An antibody Fv against the formate dehydrogenase subunit FdsD

The target was the NADH-dependent formate dehydrogenase delta subunit FdsD from unclassified Porticoccaceae, or possibly one domain of it: MPDSKRQRLVSQVNQIALNMSANGSEEMVADQVAQHLDKFWAPPMKDLITEQPGNEDIGLTSIGQMAVGNLLKILEKKQT

The starting binder was an antibody Fv: VH: EVTLKESGPALVKPTQTLTLTCTFSGFKRKISGKSVGWIRQPPGKALEWLANIKKNDSKSYNPSLKNRLTISKDTSKNQVVLTMTNMDPVDTATYYCARPALFAFRVWGQGTMVTVSS VL: DIQMTQSPSSLSASVGDRVTITCLASEDVRFQVAWYQQKPGKAPKLLIYAAKLPRSGVPSRFSGSGSGTDYTLTISSLQPEDFATYYCQQLRKTPATFGGGTKVEIK

Predicted structure:
């Protein structure tokens, strides 16, 4: 079975990105989404959304993929 | 940080079962989770993905090898085990464990060379 | 299975040259591409993930681009330490297949 908890998080990322889509370029929106996830999501949620999906297309939009990639960069810096 | 180390036999005879262990260590290992993948590389050849196991114990295998592979983990020991049955000389390779996250294998063990011969 | 056709299989270039390495996926991989550098006797190191995002600490001369089925790794000014074999990998579908590799030799 696909991870239903992860699928809910994917849907939330896409919705947050949609809600911010008028804020500027795709790059700006992706950065804003990443900052939002970092600030407001609990550590287990951040870990789960940045985990390798292990299967095909998990439903993230292009902006969503960029945002989660940016979140991962933020999390990597905090490990040091 | 987080490190991975492969362990297992350097030499295996044809038809035997190979057992490899990937051991985690590191200061912040609970943050990184326990997702592990295995990749192999025959001498002078390209990399080949074998299997992944997720934090939630979900498993995936390379379909060309799925009848021969089993991946499992023991979270209490920070270990992941890969078994591969019916080894053959063509399976001679360096075997790596690596940590998968978001469209990449981000941290790799040093690799362990496994030679399959009589 | 998604096949990753990597080209060229090898190349030779001078220090300072711009080098491009391409990977063609047999179907759309939606930016789910990683690029690795591997030096002889060493494990691969991640350079680029999600097609264009550099791993922390990777020199700025390394960049990734592309979309759909076509992806490229560029080294903008080749340095002597860039002698290595480079691999692409798609992670959109299981099995997470690798390209055949590109051996980069410095003249």
């Amino acid at each position: 079975m696909p991870d239903s908890k992860r699928q809910r998080l994917v849907s939330q990322v896409n919705q947050i990105a949609l809600n911010m889509s008028a804020n500027g370029s795709e790059e700006m929106v992706a950065d804003q989404v990443a900052q939002h996830l970092d600030k407001f999501w609990a550590p287990p949620m951040k870990d789960l959304i940045t985990e390798q999906p292990g299967n095909e297309d998990i439903g993230l939009t292009s902006i969503g993929q960029m945002a989660v990639g940016n979140l991962l960069k933020i999390l990597e810096k905090k490990q040091t | 940080e987080v490190t991975l180390k492969e362990s297992g036999p350097a030499l295996v005879k044809p038809t035997q079962t190979l057992t490899l262990t990937c051991t985690f260590s590191g200061f912040k290992r609970k943050i990184s989770g326990k997702s592990v993948g295995w990749i192999r590389q025959p001498p002078g050849k390209a990399l080949e993905w074998l299997a992944n196991i997720k934090k939630n114990d979900s498993k995936s295998y390379n379909p060309s090898l799925k009848n021969r592979l089993t991946i499992s983990k023991d979270t209490s020991k920070n270990q992941v085990v890969l078994t591969m049955t019916n080894m053959d000389p063509v399976d001679t390779a360096t075997y790596y464990c690596a940590r998968p996250a978001l469209f990449a294998f981000r941290v790799w063990g040093q690799g362990t060379m496994v030679t399959v011969s009589s | 299975d998604i096949q990753m056709t990597q080209s060229p299989s090898s190349l030779s270039a001078s220090v300072g040259d711009r080098v491009t390495i391409t990977c063609l996926a047999s179907e759309d991989v939606r930016f789910q591409v990683a690029w690795y550098q591997q030096k002889p006797g060493k494990a691969p190191k991640l350079l680029i993930y999600a097609a264009k995002l550099p791993r922390s600490g990777v020199p700025s001369r390394f960049s990734g681009s592309g979309s759909g089925t076509d992806y490229t790794l560029t080294i903008s000014s080749l340095q002597p330490e860039d002698f290595a074999t480079y691999y692409c990998q798609q992670l959109r579908k299981t099995p997470a297949t690798f390209g055949g590799g590109t051996k980069v030799e410095i003249k």

The site comprised a target loop around Q52 and the helices on either side. Heavy-chain L102, in CDR-H3, lay against target T50 and V68, while the light chain reached from target D57 to the helical stretch carrying G69, K73 and E76. Numbering is sequential along each chain. All structures and changes in binding described here were computed, and none was measured.

The first variant, heavy-chain R106L + light-chain P54L, was predicted to bind far more tightly than the starting Fv and became the working design. In CDR-H3, L106 kept the arginine's contact with target L72 but gave up its salt bridge to E76. In CDR-L2, where proline had only grazed target K73, L54 made a backbone hydrogen bond to it. Target Q52 also exchanged light-chain L91 for hydrogen bonds with heavy-chain N52 and A101. A nonpolar partner for L72 and a backbone freed from proline may both have helped.

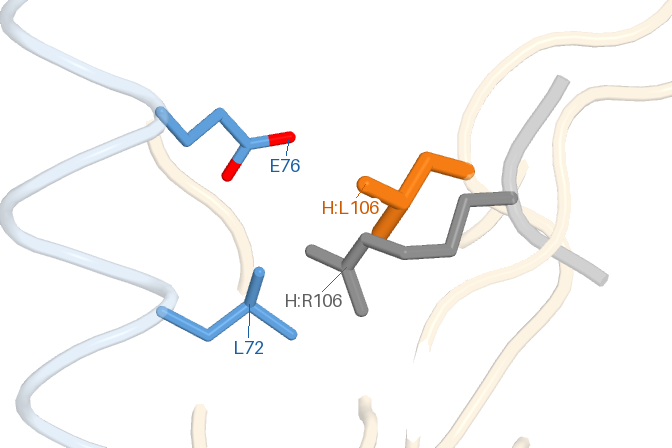
Heavy-chain R106L beside target L72 and E76, with the old side chain gray, the new one orange and the target residues blue. The close-ups each come from a single predicted structure, whose polar contacts are dashed; the text goes by what most predictions agree on, which may be fewer bonds.

Light-chain Q32W + K52I was predicted to bind worse and was dropped. In CDR-L1, W32 kept the glutamine's contacts with target I58 and Q65 and added P53, while position 52 remained peripheral. Heavy-chain L102 and F103, however, both lost their packing against target I58, suggesting that the large indole disturbed CDR-H3.

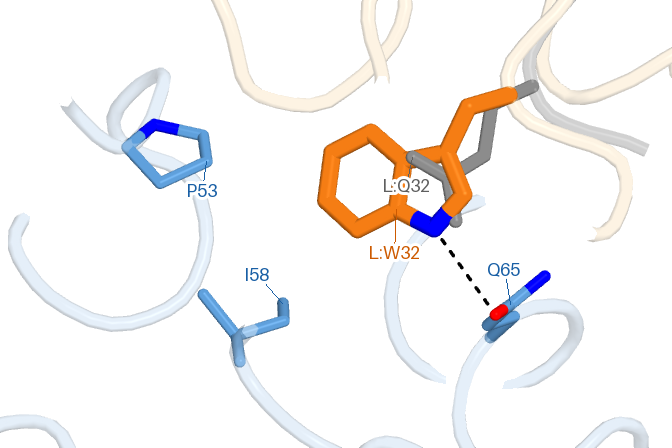
Light-chain Q32W with target P53, I58 and Q65.

Light-chain A96W was favored by the calculation and was carried forward. This CDR-L3 alanine had made no consistent contact, whereas tryptophan rested against target Q52 and hydrogen-bonded to it. The indole offers both a broad face and an NH donor, which probably suited the glutamine amide. Heavy-chain R99 also gained a salt bridge to target E76, against which heavy-chain L106 now packed.

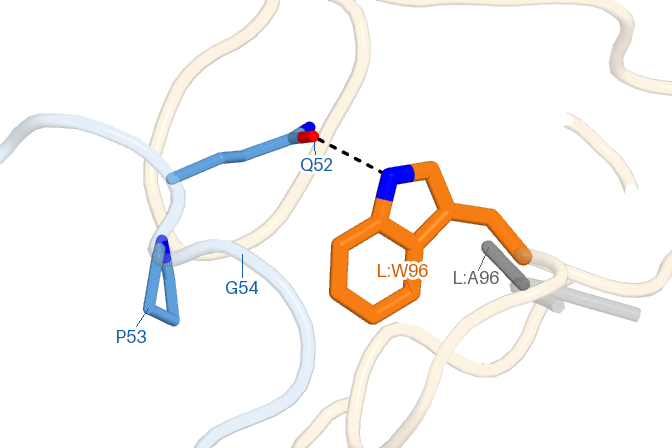
Light-chain A96W with target Q52, P53 and G54.

Heavy-chain R99Y + light-chain R30I was predicted to bind more weakly than the new working design. Y99 lost the salt bridge to target E76. In CDR-L1, R30 had hydrogen-bonded to target Q65 and the backbone of L60, but isoleucine merely brushed Q65. Polar contacts disappeared at both positions, so the cost could not be assigned to either.

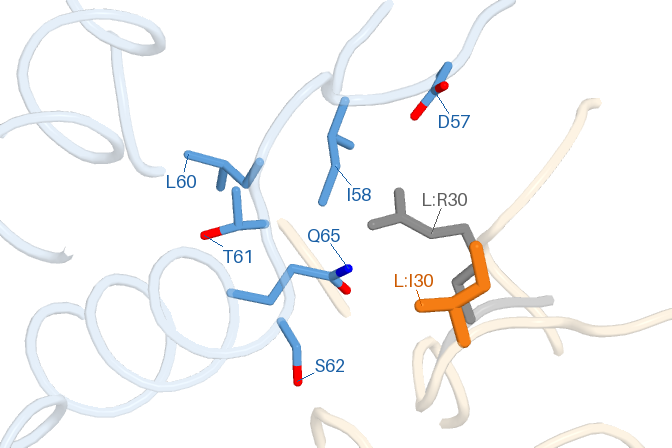
Light-chain R30I with target D57, L60, Q65 and their neighbors.

The calculation strongly disfavored heavy-chain A101S + L102Y. S101 preserved the alanine's contacts with target Q52 and L72. Y102 kept the main-chain hydrogen bond to target T50 but traded I58 and V68 for L60. The long, flat phenol may have fitted this nonpolar patch less well than leucine, although the polar serine could also have contributed.

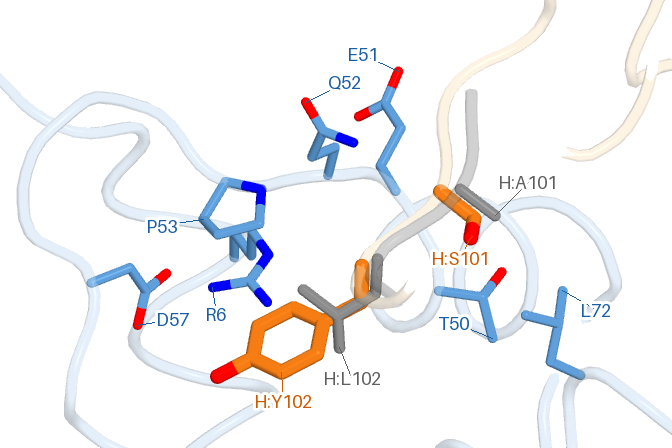
Heavy-chain A101S + L102Y with target residues including T50, Q52, P53 and L72.

Heavy-chain K28L + light-chain R30L left predicted binding about the same and was not retained. Position 28, in CDR-H1, stayed clear of the target. L30 lost two of the arginine's hydrogen bonds but kept the one from its own backbone to target Q65, which isoleucine had lost. The arginine side chain thus appeared dispensable.

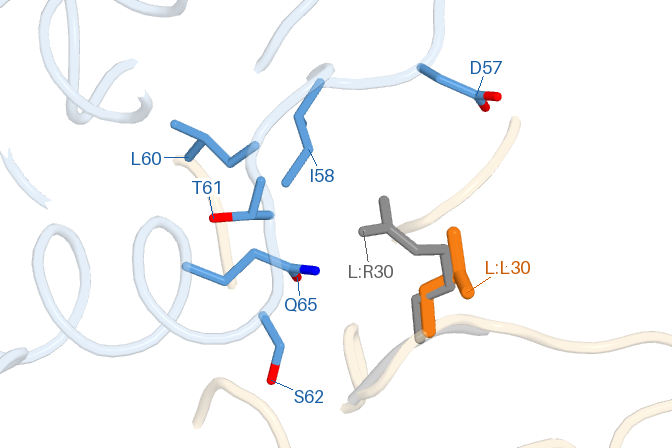
Light-chain R30L with target D57, L60, Q65 and their neighbors.

Heavy-chain A101V + light-chain L53Y was predicted to bind worse. V101 made the same contacts as alanine, but heavy-chain L106 came away from target L72. In CDR-L2, leucine had covered target G69, whereas Y53 lay against M66. Either crowding near L72 or the lost cover over the glycine might account for the result.

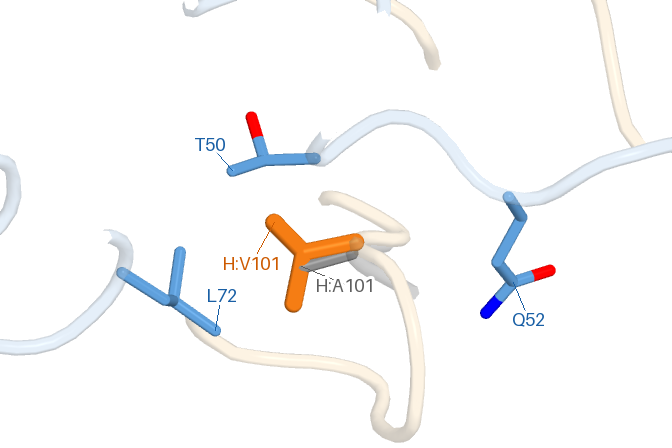
Heavy-chain A101V with target T50, Q52 and L72.

Light-chain Y49R + R92N was predicted to bind far more weakly. The framework residue Y49 had rested on target G69 and L72 and hydrogen-bonded to the G69 backbone, and arginine kept only the L72 contact. Position 92 made marginal contact before and after. A helical glycine leaves a flat, exposed surface suited to a ring, so the tyrosine was the likelier loss.

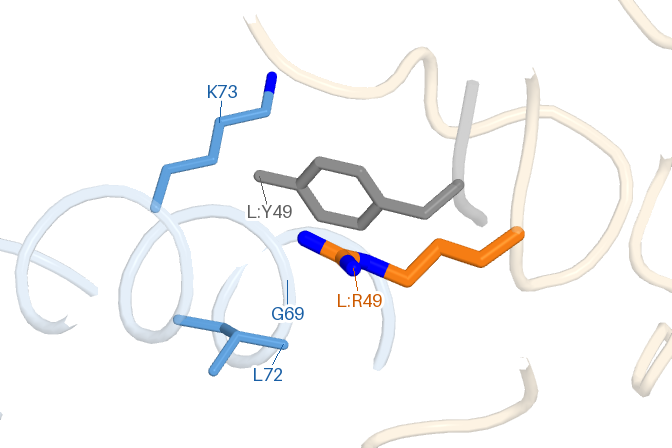
Light-chain Y49R with target G69, L72 and K73.

Light-chain F31P + Y49N was disfavored by the calculation. The short N49 no longer reached target G69 and scarcely met L72, while P31 lost the phenylalanine's glancing contacts with target S62 and Q65. As in the preceding variant, heavy-chain N52 and K54 lost contacts with the target loop, suggesting that Y49 helped position the whole Fv.

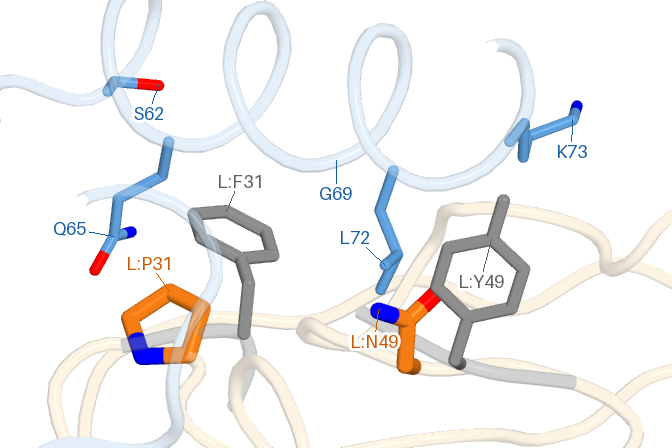
Light-chain F31P + Y49N with target S62, Q65, G69, L72 and K73.

Heavy-chain L102T + F105Y was predicted to bind far worse. L102 had nestled among target T50, P53, I58 and V68, while F105 had only skimmed Q52. The new complex could not be modelled reliably, so its contacts were unknown. A small, polar threonine plausibly failed to fill the leucine's place, but an effect of the tyrosine could not be excluded.

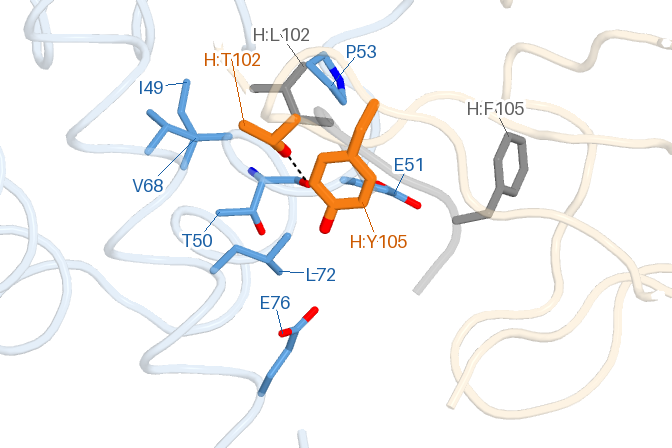
Heavy-chain L102T + F105Y with target residues including T50, P53 and V68.

Heavy-chain R29K + light-chain K52S was neither favored nor disfavored, and the working design stood. K29 lost the arginine's salt bridge to target D47, and S52 lost faint contacts with target E27 and M66. Such charge pairs may be worth little where water competes for them.

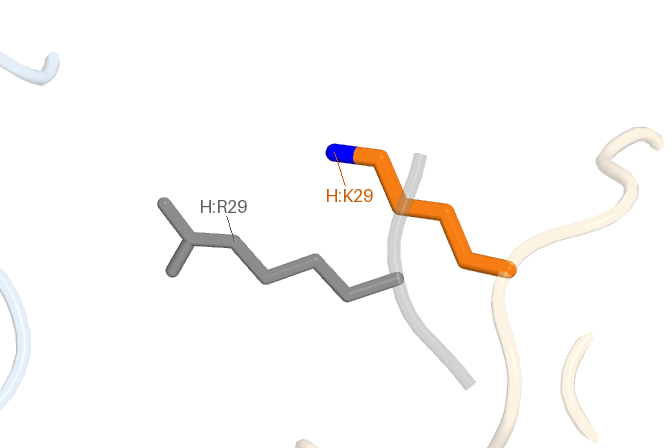
Heavy-chain R29K, with the old binder superimposed on the new pose.

Heavy-chain K28I + light-chain L53I was predicted to bind better and became the working design. Position 28 still made no consistent contact, and I53 covered target G69 as leucine had. The salt bridge from heavy-chain R99 to target E76 disappeared. These contacts did not explain the gain, and neither mutation was tested alone.

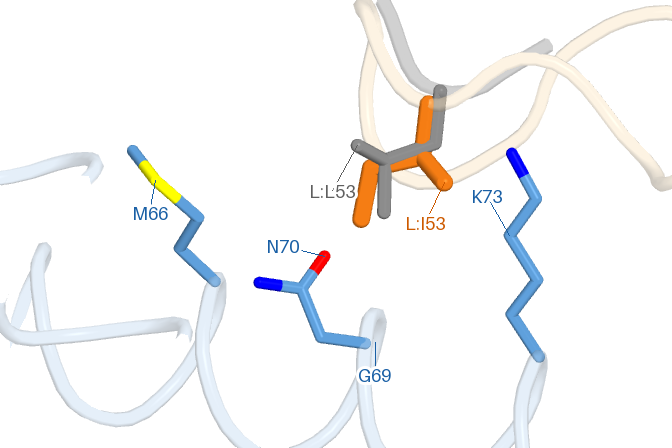
Light-chain L53I with target M66, G69, N70 and K73.

With heavy-chain K54Y, predicted binding was essentially unchanged, and the lysine was kept. This CDR-H2 residue had formed salt bridges with target D3 and E56 and lain along E51 and P53. Tyrosine instead hydrogen-bonded to target Q52 and packed against Q52 and G54, apparently an even exchange.

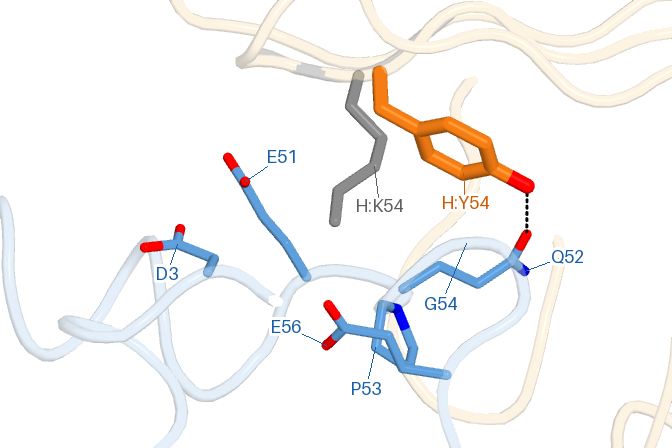
Heavy-chain K54Y with target D3, E51, Q52, P53, G54 and E56.

Heavy-chain A101Y + light-chain Y49H was strongly disfavored by the calculation. Y101 added target T50 to the alanine's contacts. H49 still covered target G69 and L72 but lacked the tyrosine's hydrogen bonds to the backbone of G69 and K73, and light-chain R30 lost its bonds to target L60 and Q65. The shorter ring at 49, the bulk at 101, or both may have unsettled the fit.

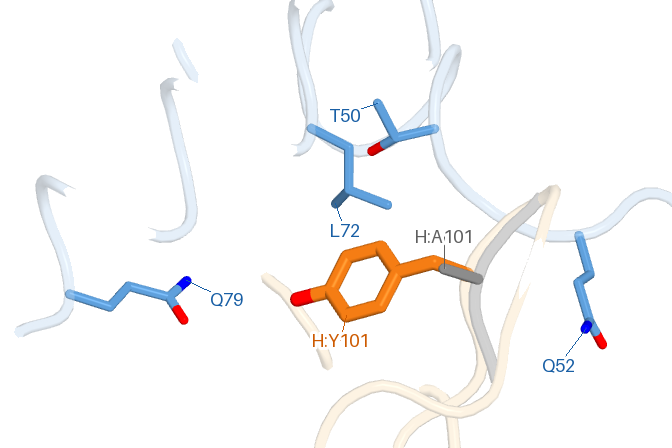
Heavy-chain A101Y with target T50, Q52, L72 and Q79.

Light-chain S56E + W96H was predicted to bind about as well as the working design and was not adopted. E56 lay against target K77 as serine had, without forming a salt bridge. H96 reproduced both the packing and the hydrogen bond with target Q52, suggesting that a smaller hydrogen-bonding ring could serve here.

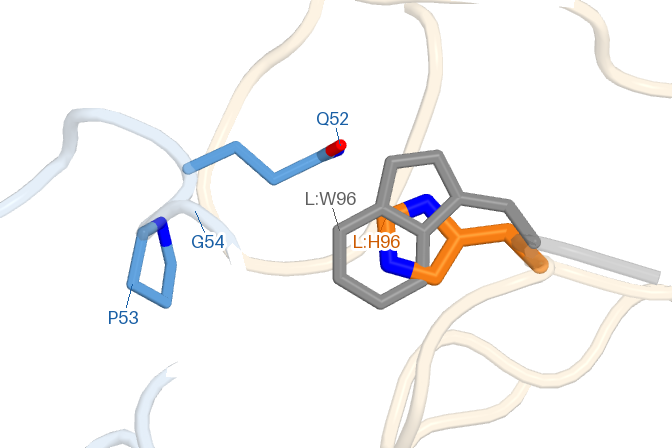
Light-chain W96H with target Q52, P53 and G54.

Heavy-chain A101V + light-chain Q32K was predicted to bind much more weakly. K32 kept a hydrogen bond to target Q65 and gained a salt bridge to D57, but left I58, and nearby light-chain R30 lost two hydrogen bonds. Heavy-chain K54 also came close to the like-charged target R6. V101 kept the alanine's contacts, yet heavy-chain L106 again parted from target L72, a recurrence that hinted at crowding by the branched valine.

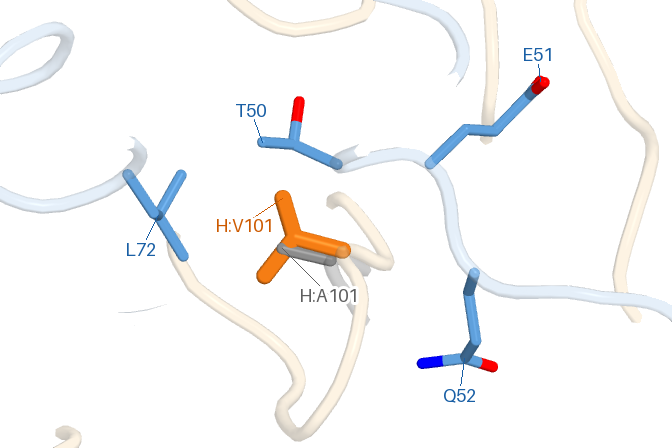
Heavy-chain A101V with target T50, E51, Q52 and L72.

Heavy-chain F27L made no appreciable difference to predicted binding and was set aside. The CDR-H1 phenylalanine had only grazed target Q79, and leucine made no lasting contact. Heavy-chain K54 lost its salt bridge to target D3 at no evident cost.

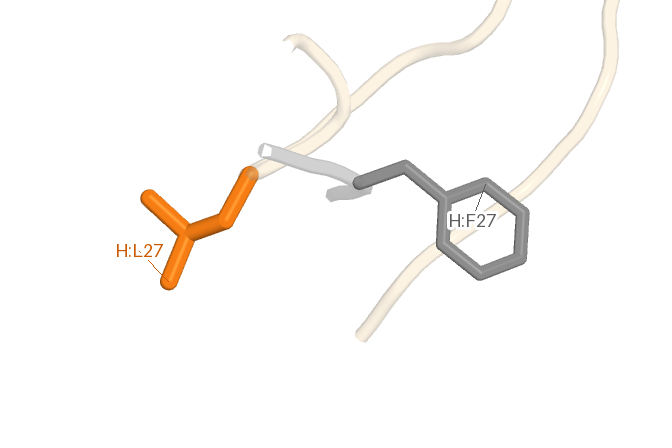
Heavy-chain F27L, with the old binder superimposed on the new pose.

Heavy-chain S58G was neutral in the calculation and was not kept. Neither residue at this CDR-H2 position engaged the target. Heavy-chain K55 gained a salt bridge to target D47 as its neighbor K54 lost the one to target D3.

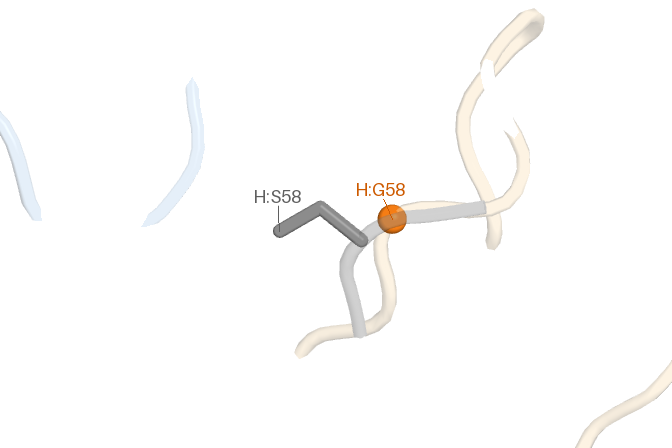
Heavy-chain S58G, with no target residue near enough to be drawn.

The best design combined heavy-chain K28I + R106L with light-chain L53I + P54L + A96W. Its interface was modelled with confidence, and it was predicted to bind far more tightly than the starting Fv. Its sequence was: VH: EVTLKESGPALVKPTQTLTLTCTFSGFIRKISGKSVGWIRQPPGKALEWLANIKKNDSKSYNPSLKNRLTISKDTSKNQVVLTMTNMDPVDTATYYCARPALFAFLVWGQGTMVTVSS VL: DIQMTQSPSSLSASVGDRVTITCLASEDVRFQVAWYQQKPGKAPKLLIYAAKILRSGVPSRFSGSGSGTDYTLTISSLQPEDFATYYCQQLRKTPWTFGGGTKVEIK

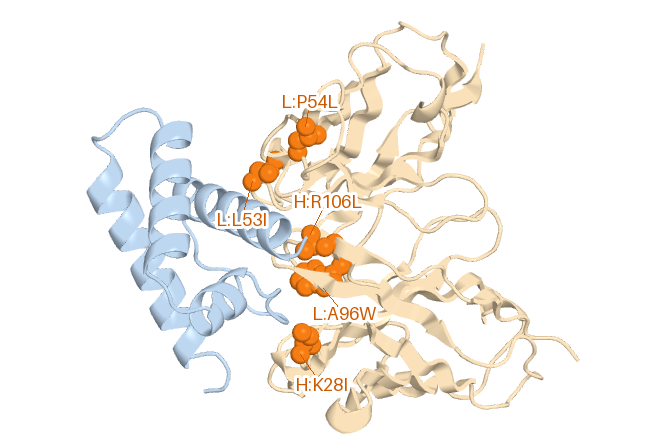
The final complex, with the target pale blue, the binder pale orange and the side chains that differ from the start as orange spheres.

The predictions favored a compact, nonpolar CDR-H3: heavy-chain L102 among target T50, P53, I58 and V68, heavy-chain F103 against target I58 and the helix from Q65 to G69, and heavy-chain A101 and L106 against target L72. On the light chain they favored tyrosine at 49, to cover target G69 and bond to the helix backbone, together with aliphatic residues at 53 and 54 and glutamine at 32. The one gain traced to a single mutation came from a hydrogen-bonding ring at light-chain 96, facing target Q52.

The calculation disfavored every variant that enlarged heavy-chain A101 or replaced heavy-chain L102, light-chain Q32 or light-chain Y49, although each also carried a second mutation. Several salt bridges, by contrast, came and went without penalty. Overall, the predictions favored close fit and hydrogen bonds to Q52 and the target backbone over additional charge pairs.